The target was an ant (Formicidae) MADF domain-containing protein, possibly a single domain of it. The site was mostly helical, with two loop residues, and mixed hydrophobic patches with polar and charged side chains.

Target sequence: MFYKEDEDGNLLDDISESKELDKEIISIVRANRFLYNKNEKLYSNTQMKRLAWTTIGENLSKKKTGVEVEHRFAQLRQRFVKERKKVIQSQGRSGAGASHQIYTPQWDLYNDLMFLADTIKHRK

Starting nanobody (VHH): QVQLQESGGGLVQAGGSLRLSCAVSGITFSDAGVYWYRQAPGKQRELVAIILVKDFANYADSAKGRFTISRDNTKNTVYLQMDNLKPEDTAVYYCNAGGVYGSYWGQGTQVTVSS

Here is the predicted structure of the unmutated complex.
């Protein structure tokens, strides 16, 4: 997978422009289920998905390649999976009626990515 | 039930133009992406053009610069305008709709481009 770094190797996702761009990507992917939902017949259609990622990149407020957009969404999904796991694990504890025993994600994009929750297998 | 009906195919001379239509019913039209494919005799079905949910459009390399996909929400119809047609564009053209309602296909419309 390809990703974008500055001259020092830092990911560009820490700036305000990157956060707004991430919200644009998330909104478009959410509307086009075959990009994330394995139950969609087009999910395994490599040509269609490549063209769709390219199309998203061309329509962002700051243009990106399809490879860059797909890679960035994969990073967002990975972080969501980790945050979601913390939430689920905190909910399974006996006595969780105390107000602060449930993990609350501090990541601004967590709720924007909740449409992925049903696509994630919870193991072990 | 979800239905797709292609129309607008026919016989045209090389260099000519056709406009294909894909009428969609049985779903909320704005919630569906629509995709044009084509299949020539003896070949596999290939992607031609897409219009995603939120109306972002793009094209396979063979169609770029010559074909234009568009959507008319008042008629629940997607169009494929095909200009500067070539004999290699001869195929059955299919529309496919996907999104929250699954994936659906039309029966196809024949396009024949004579040299």
């Amino acid at each position: 997978m390809f990703y974008k770094e500055d001259e020092d190797g830092n990911l560009l996702d820490d700036i305000s422009e990157s956060k707004e761009l991430d919200k644009e990507i998330i909104s478009i992917v959410r509307a086009n289920r075959f990009l994330y939902n394995k139950n969609e017949k087009l999910y395994s259609n490599t040509q269609m998905k490549r063209l769709a990622w390219t199309t998203i990149g061309e329509n962002l407020s700051k243009k990106k390649t399809g490879v860059e957009v797909e890679h960035r969404f994969a990073q967002l999904r990975q972080r969501f999976v980790k945050e979601r796991k913390k939430v689920i694990q905190s909910q399974g504890r006996s006595g969780a009626g105390a107000s602060h025993q449930i993990y609350t994600p501090q990541w601004d994009l967590y709720n924007d990515l909740m449409f992925l929750a049903d696509t994630i297998k919870h193991r072990k | 039930q979800v239905q797709l009906q292609e129309s607008g195919g026919g016989l045209v001379q090389a260099g000519g133009s056709l406009r294909l239509s894909c009428a969609v019913s049985g779903i909320t039209f704005s919630d569906a992406g629509v995709y044009w494919y084509r299949q020539a005799p003896g070949k596999q079905r290939e992607l031609v053009a897409i219009i995603l949910v939120k109306d972002f459009a793009n094209y396979a390399d063979s169609a770029k610069g010559r074909f234009t996909i568009s959507r008319d929400n008042t008629k629940n119809t997607v169009y494929l305008q095909m200009d500067n047609l070539k004999p290699e564009d001869t195929a059955v053209y299919y529309c496919n709709a996907g999104g929250v309602y699954g994936s659906y296909w039309g029966q196809g419309t024949q396009v024949t481009v004579s040299s």

Residues are numbered sequentially along each chain rather than by an antibody scheme. All structures and binding effects here are computed predictions, which only experiments could confirm.

In the starting model, which served as the first baseline, the nanobody's CDR2 lay along the target's Ile28 to Phe34 and Met48 to Asn59 stretches. CDR1 and the framework met the region around target Met48, while CDR3 touched target Arg33 and Lys41.

L52H+V53Q+F56Q was predicted to impair binding severely, and the variant had no reliable pose. In CDR2, Leu52 had rested against the target's Asn32, Phe34 and Thr55, Val53 against its Ala31 and Asn32, and Phe56 against its Ile28 and Asn59. Making all three polar probably removed too much hydrophobic packing.

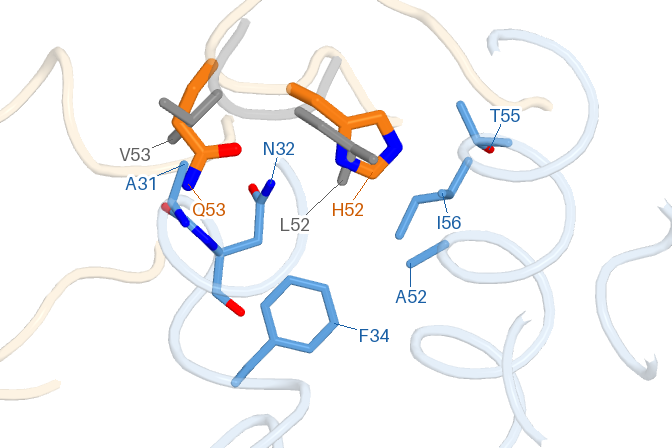
L52H and V53Q overlaid on the baseline pose near target Ala31, Asn32, Phe34 and Thr55, with old side chains gray, new ones orange and target residues blue. Here and below, any dashes link polar atoms that lie close in one sampled model; only those that persist from model to model count as bonds in the text.

With I50V+L52N+Y59R, the modelled interface deteriorated sharply, again leaving no trustworthy pose. Ile50 had covered the target's Met48, Leu51 and Ala52, whereas Tyr59 only grazed its Leu51. Burying a polar asparagine in place of Leu52 may have been costly, but the three CDR2 mutations were not separated.

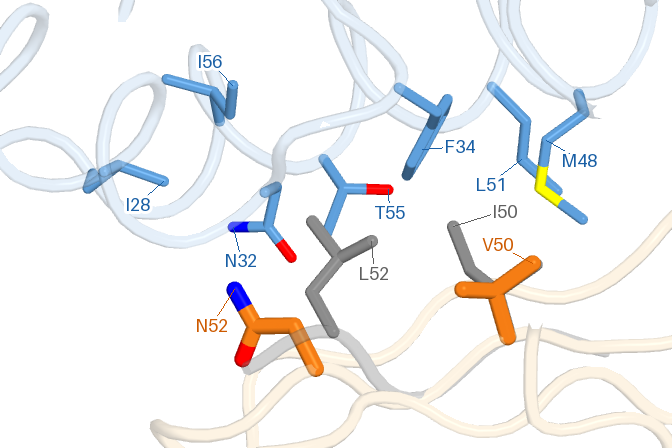
L52N and I50V overlaid on the baseline pose, near target Asn32, Phe34, Met48, Leu51 and Thr55.

N58Q alone was predicted to impair binding greatly, with no dependable placement of the nanobody. Asn58 in CDR2 had lain against the target's Leu51 and Thr55 and hydrogen-bonded to its Thr55 and Glu58. Glutamine carries the same amide one carbon farther out, suggesting that the shorter reach suited this spot.

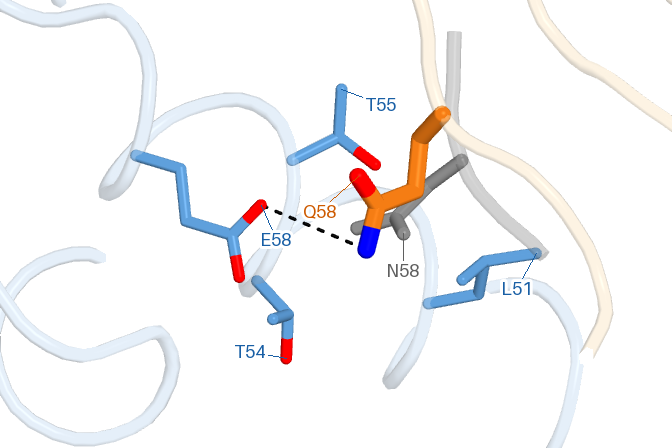
N58Q beside target Leu51, Thr54, Thr55 and Glu58.

G33Q+F56P+Y101R+S103E was predicted to improve binding substantially and became the baseline. Gln33 gave CDR1 a new contact with target Phe34, and Pro56 retained phenylalanine's contacts with target Ile28 and Asn59, perhaps while stiffening CDR2. In CDR3, Arg101 only brushed target Lys41, and Glu103 lost serine's contact with it.

The pose also shifted. The nanobody's Ala57 gained a backbone hydrogen bond to target Asn59 and its Tyr35 exchanged target Leu42 for Leu51, while its Leu47 and Ile50 left target Met48. No single mutation could be credited.

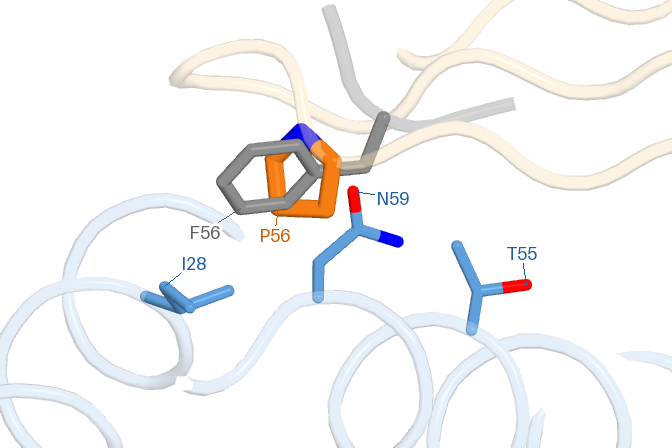
F56P beside target Ile28, Thr55 and Asn59.

The modelled interface deteriorated with Y35H+N58M+G98M+R101Y. Met58 spread across the target's Leu51, Thr54, Thr55 and Glu58, where asparagine now met only Thr55, and Met98 in CDR3 reached its Leu42 and Met48. His35 in CDR1 lost target Leu51, and position 101 stayed peripheral. Broader packing by the methionines did not make a better variant.

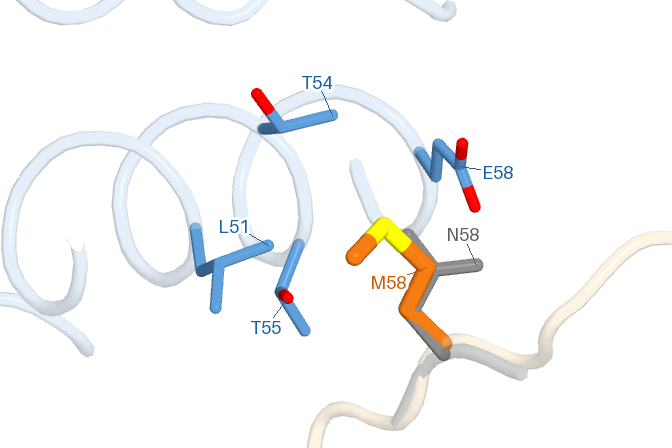
N58M with target Leu51, Thr54, Thr55 and Glu58.

Q33S left predicted binding essentially unchanged, and Gln33 stayed. Serine merely skimmed the target's Asn32 and Phe34, giving up glutamine's packing on Phe34. Either that packing mattered little or changes elsewhere compensated, such as a new hydrogen bond from nanobody Tyr35 to the backbone of target Met48.

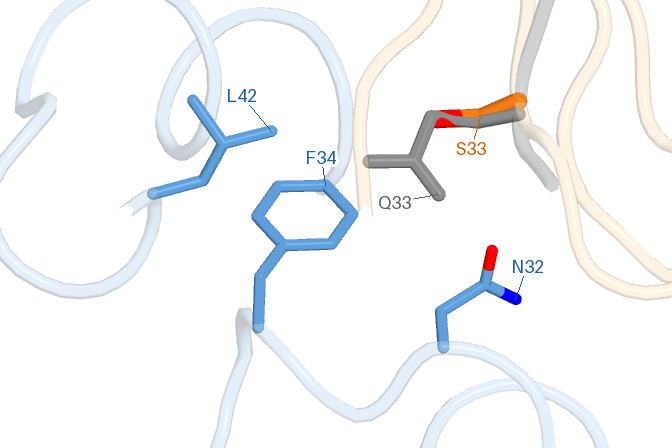
Q33S near target Asn32, Phe34 and Leu42.

L52I+K54R+P56F+R101Y caused a large deterioration in the modelled interface. Ile52 traded target Ala52 for Asn32 and Ile56, Arg54 kept lysine's hydrogen bond to target Ser27 and added Ile28, and Phe56 also reached target Ile56. Tyr101 remained marginal, and the backbone hydrogen bond between nanobody Val100 and target Lys41 disappeared. The contacts did not explain so large a loss, though β-branching at 52 or removing the proline may have disturbed CDR2.

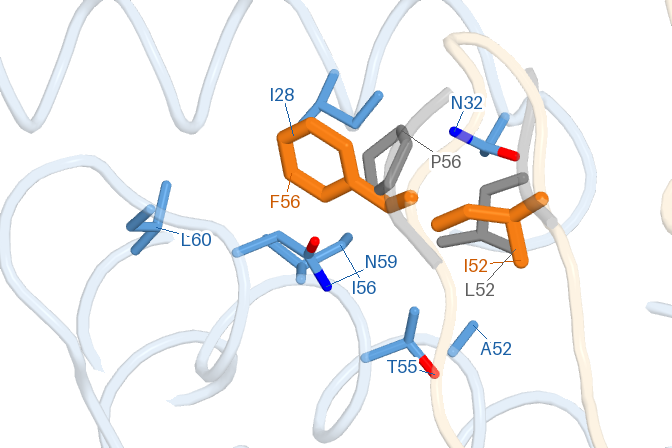
L52I and P56F among target Ile28, Asn32, Ala52, Thr55, Ile56 and Asn59.

V100R was predicted to improve binding and was carried forward. Valine in CDR3 had touched target Glu40 and shared a backbone hydrogen bond with target Lys41. Arginine lay against both Glu40 and Arg33 of the target, and nanobody Ile50 gained target Thr55. A long side chain with a positive tip near Glu40 plausibly outweighed repulsion from Arg33.

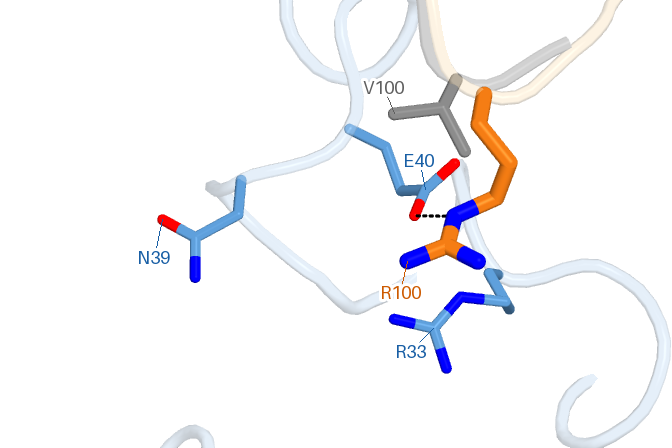
V100R with target Arg33, Asn39 and Glu40.

A32S+V34M+K54G improved the modelled interface and became the baseline. Neither CDR1 position contacted the target steadily before or after, and Gly54 gave up lysine's hydrogen bond to target Ser27 and its packing on Ala31. The contacts did not account for the gain, which might reflect more favorable loop conformations. In this model, nanobody Arg100 formed a salt bridge with target Glu40 and a backbone hydrogen bond with target Lys41.

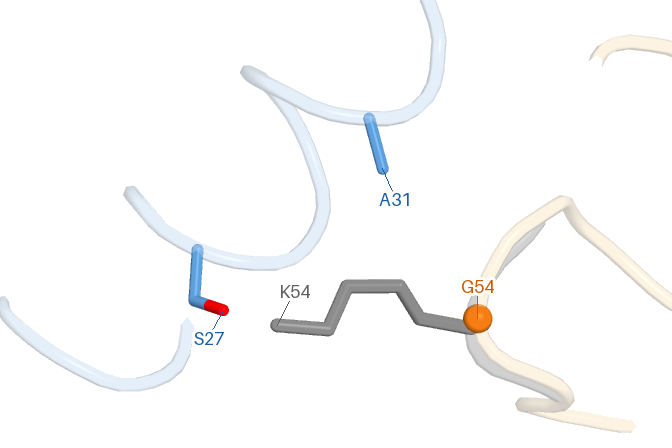
K54G near target Ser27 and Ala31.

R101E made no appreciable difference to predicted binding and was not adopted. Both side chains only grazed target Lys41, probably too loosely for the charge reversal to matter. The neighboring Arg100 lost its backbone hydrogen bond to that lysine without an evident penalty.

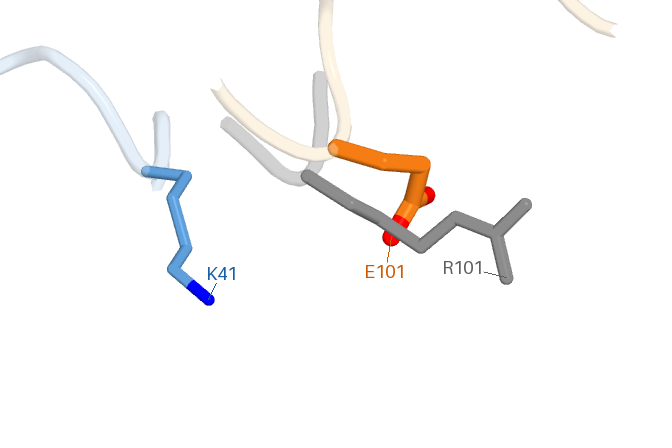
R101E beside target Lys41.

The modelled interface also held level with A57T, so Ala57 remained. This CDR2 position hydrogen-bonded to target Asn59 through its backbone, which threonine could do as well as alanine.

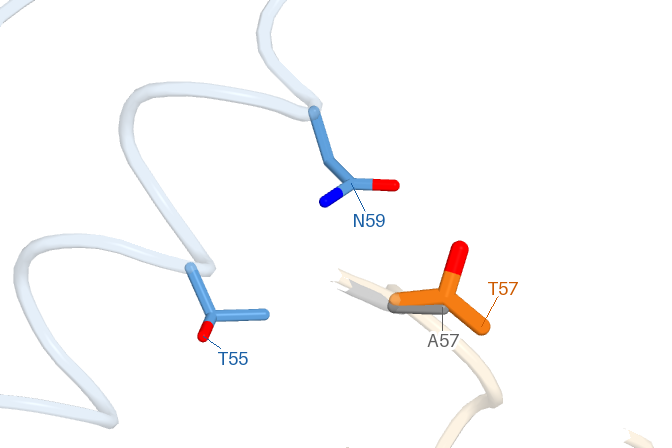
A57T near target Thr55 and Asn59.

Q33W+P56T+A57T+G99F was predicted to impair binding heavily. Trp33 extended from target Phe34 to Leu42 and Met48, Thr56 added target Thr55 to proline's contacts, and Thr57 kept the backbone bond. Phe99 in CDR3 lost glycine's faint touch on target Leu42. Since A57T alone had been neutral, the cost probably came from the other mutations, perhaps through crowding or altered loop shape.

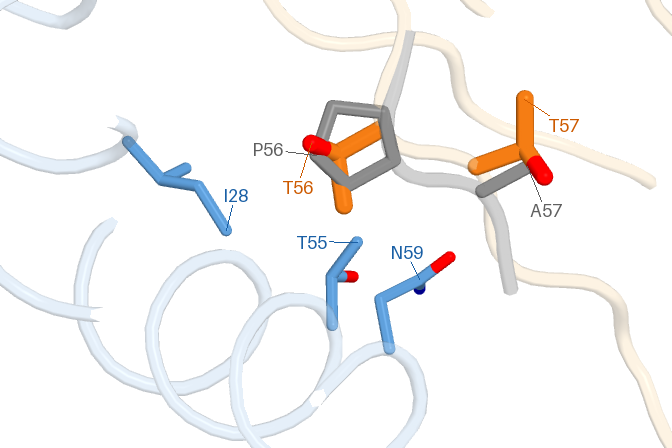
P56T and A57T with target Ile28, Thr55 and Asn59.

With L52I+P56S+G102L, the modelled interface deteriorated markedly. Ile52 matched leucine's contacts, but Ser56 lost target Ile28, and Leu102 in CDR3 lost glycine's light contact with target Lys41 and Leu42. Nanobody Arg100 also lost its salt bridge and backbone hydrogen bond, so both CDR2 and CDR3 appeared to suffer.

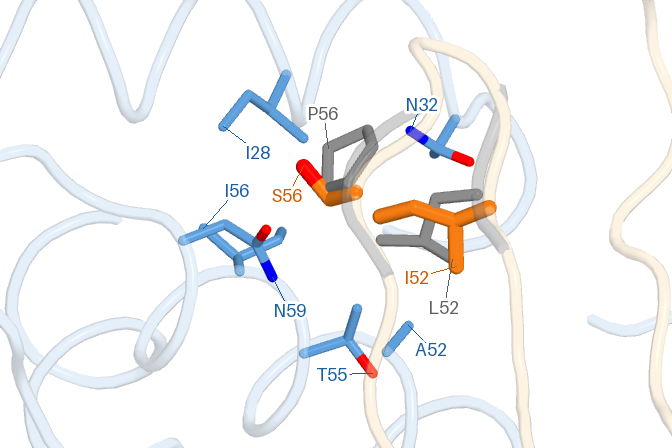
L52I and P56S near target Ile28, Asn32, Ala52, Thr55 and Asn59.

G102V by itself was predicted to impair binding. Valine brushed target Lys41 but no longer Leu42, while nanobody Glu103 left target Met48 and nanobody Asn58 left target Glu58. Since glycine had made so little contact, its value probably lay in its small size or the backbone shape it allowed.

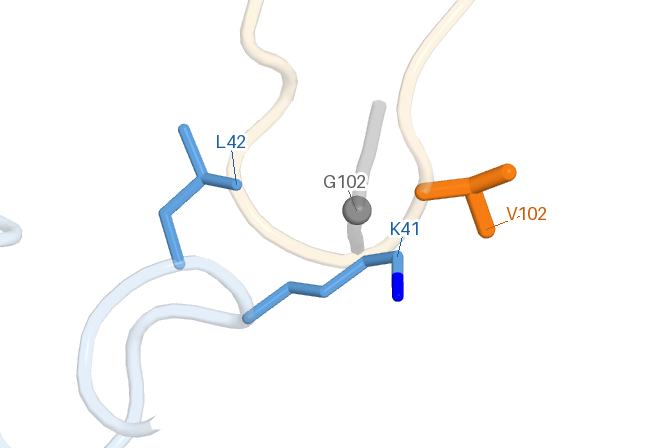
G102V beside target Lys41 and Leu42.

I50L+L52I+R100K+G102R was predicted to impair binding as well. Leu50 kept target Leu51 but lost Thr55, and the contacts at positions 52 and 102 were unchanged. Lys100 preserved the backbone bond to target Lys41 but not the salt bridge to Glu40. Positive charge alone may not replace arginine's reach and broad tip, although this mutation was not isolated.

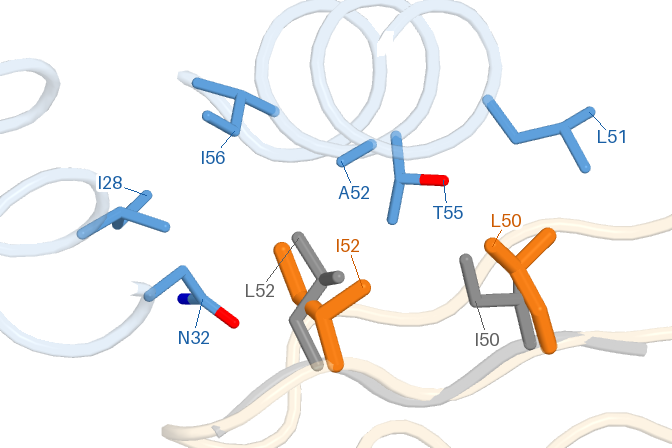
L52I and I50L near target Asn32, Leu51, Ala52 and Thr55.

Predicted binding was about the same with I50T, and Ile50 was retained. Threonine lost isoleucine's packing on the target's Leu51 and only skimmed its Thr55. Nanobody Tyr35 picked up target Leu51 and nanobody Gln33 hydrogen-bonded to target Asn32, possibly making up the difference.

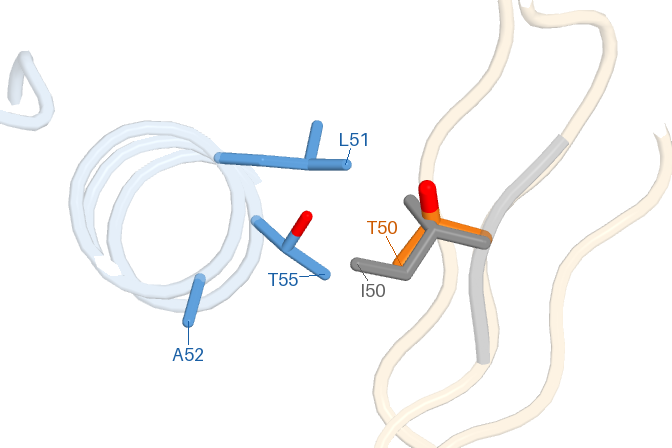
I50T with target Leu51, Ala52 and Thr55.

The modelled interface deteriorated greatly with L52Y+R101K+G102S. Tyr52 exchanged target Asn32 for Phe34 and hydrogen-bonded to the backbone of target Ala52, while Lys101 and Ser102 only brushed target Lys41. Meanwhile the nanobody's Leu47, Val53 and Asn58 lost their packing on the target's Leu51, Asn32 and Glu58, respectively. The large ring may have displaced its neighbors, though Gly102 was replaced too.

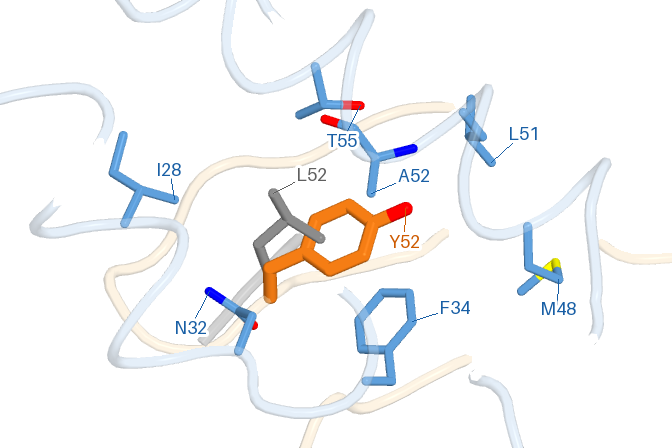
L52Y among target Asn32, Phe34, Leu51, Ala52 and Thr55.

L52S+P56N+G102Y was predicted to impair binding severely and gave no credible pose. Leu52 had fitted against the target's Asn32, Ala52 and Thr55, and Pro56 against its Ile28 and Asn59. Polar replacements probably weakened both patches, while tyrosine added bulk where even valine had been unfavorable.

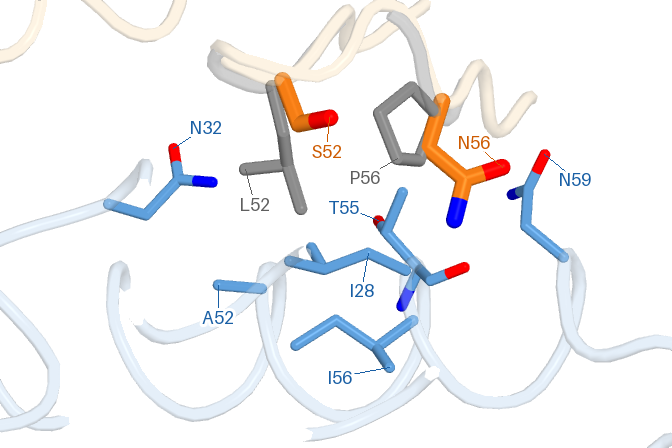
L52S and P56N overlaid on the baseline pose, near target Ile28, Asn32, Ala52, Thr55 and Asn59.

P56A+N58R+G98D+R100N was predicted to impair binding. Arg58 formed a salt bridge with target Glu58, and Asp98, where glycine had grazed target Leu42, formed another with target Lys41. However, Ala56 lost target Ile28, and Asn100 abandoned the target's Glu40 and Lys41 for its Gln47 and Met48. The new charge pairs apparently did not repay those losses.

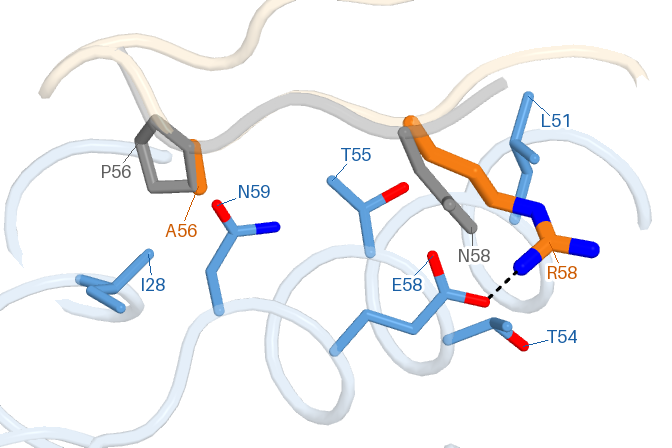
N58R and P56A with target Ile28, Thr54, Thr55, Glu58 and Asn59.

The best design overall therefore carried A32S+G33Q+V34M+K54G+F56P+V100R+Y101R+S103E. It was predicted to bind far better than the starting nanobody, with a confidently modelled interface.

Final nanobody: QVQLQESGGGLVQAGGSLRLSCAVSGITFSDSQMYWYRQAPGKQRELVAIILVGDPANYADSAKGRFTISRDNTKNTVYLQMDNLKPEDTAVYYCNAGGRRGEYWGQGTQVTVSS

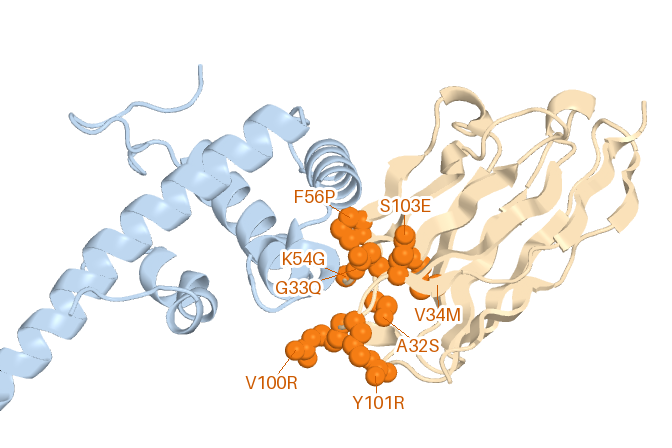
The final complex, with the target pale blue, the nanobody pale orange and side chains that differ from the start shown as orange spheres.

For this target, the predictions favored a compact, largely hydrophobic CDR2: Leu52 against the target's Asn32, Ala52 and Thr55, Val53 against its Ala31 and Asn32, and Pro56 against its Ile28 and Asn59. Backbone hydrogen bonds from nanobody positions 53 and 57 and a short Asn58 beside target Thr55 and Glu58 completed that face. In CDR3, they favored Arg100 reaching target Glu40 and glycine at 102. The nanobody's Tyr35, Leu47, Ile50 and Glu103 covered the target's Met48 and Leu51 patch, while its positions 33, 50, 57 and 101 each tolerated a substitution.

The predictions disfavored longer side chains at nanobody position 58 and replacing Gly102. Every variant that replaced Leu52 or Pro56 also fared worse, though always alongside other mutations. Extra bulk and new salt bridges brought no predicted gain in variants that gave up these residues.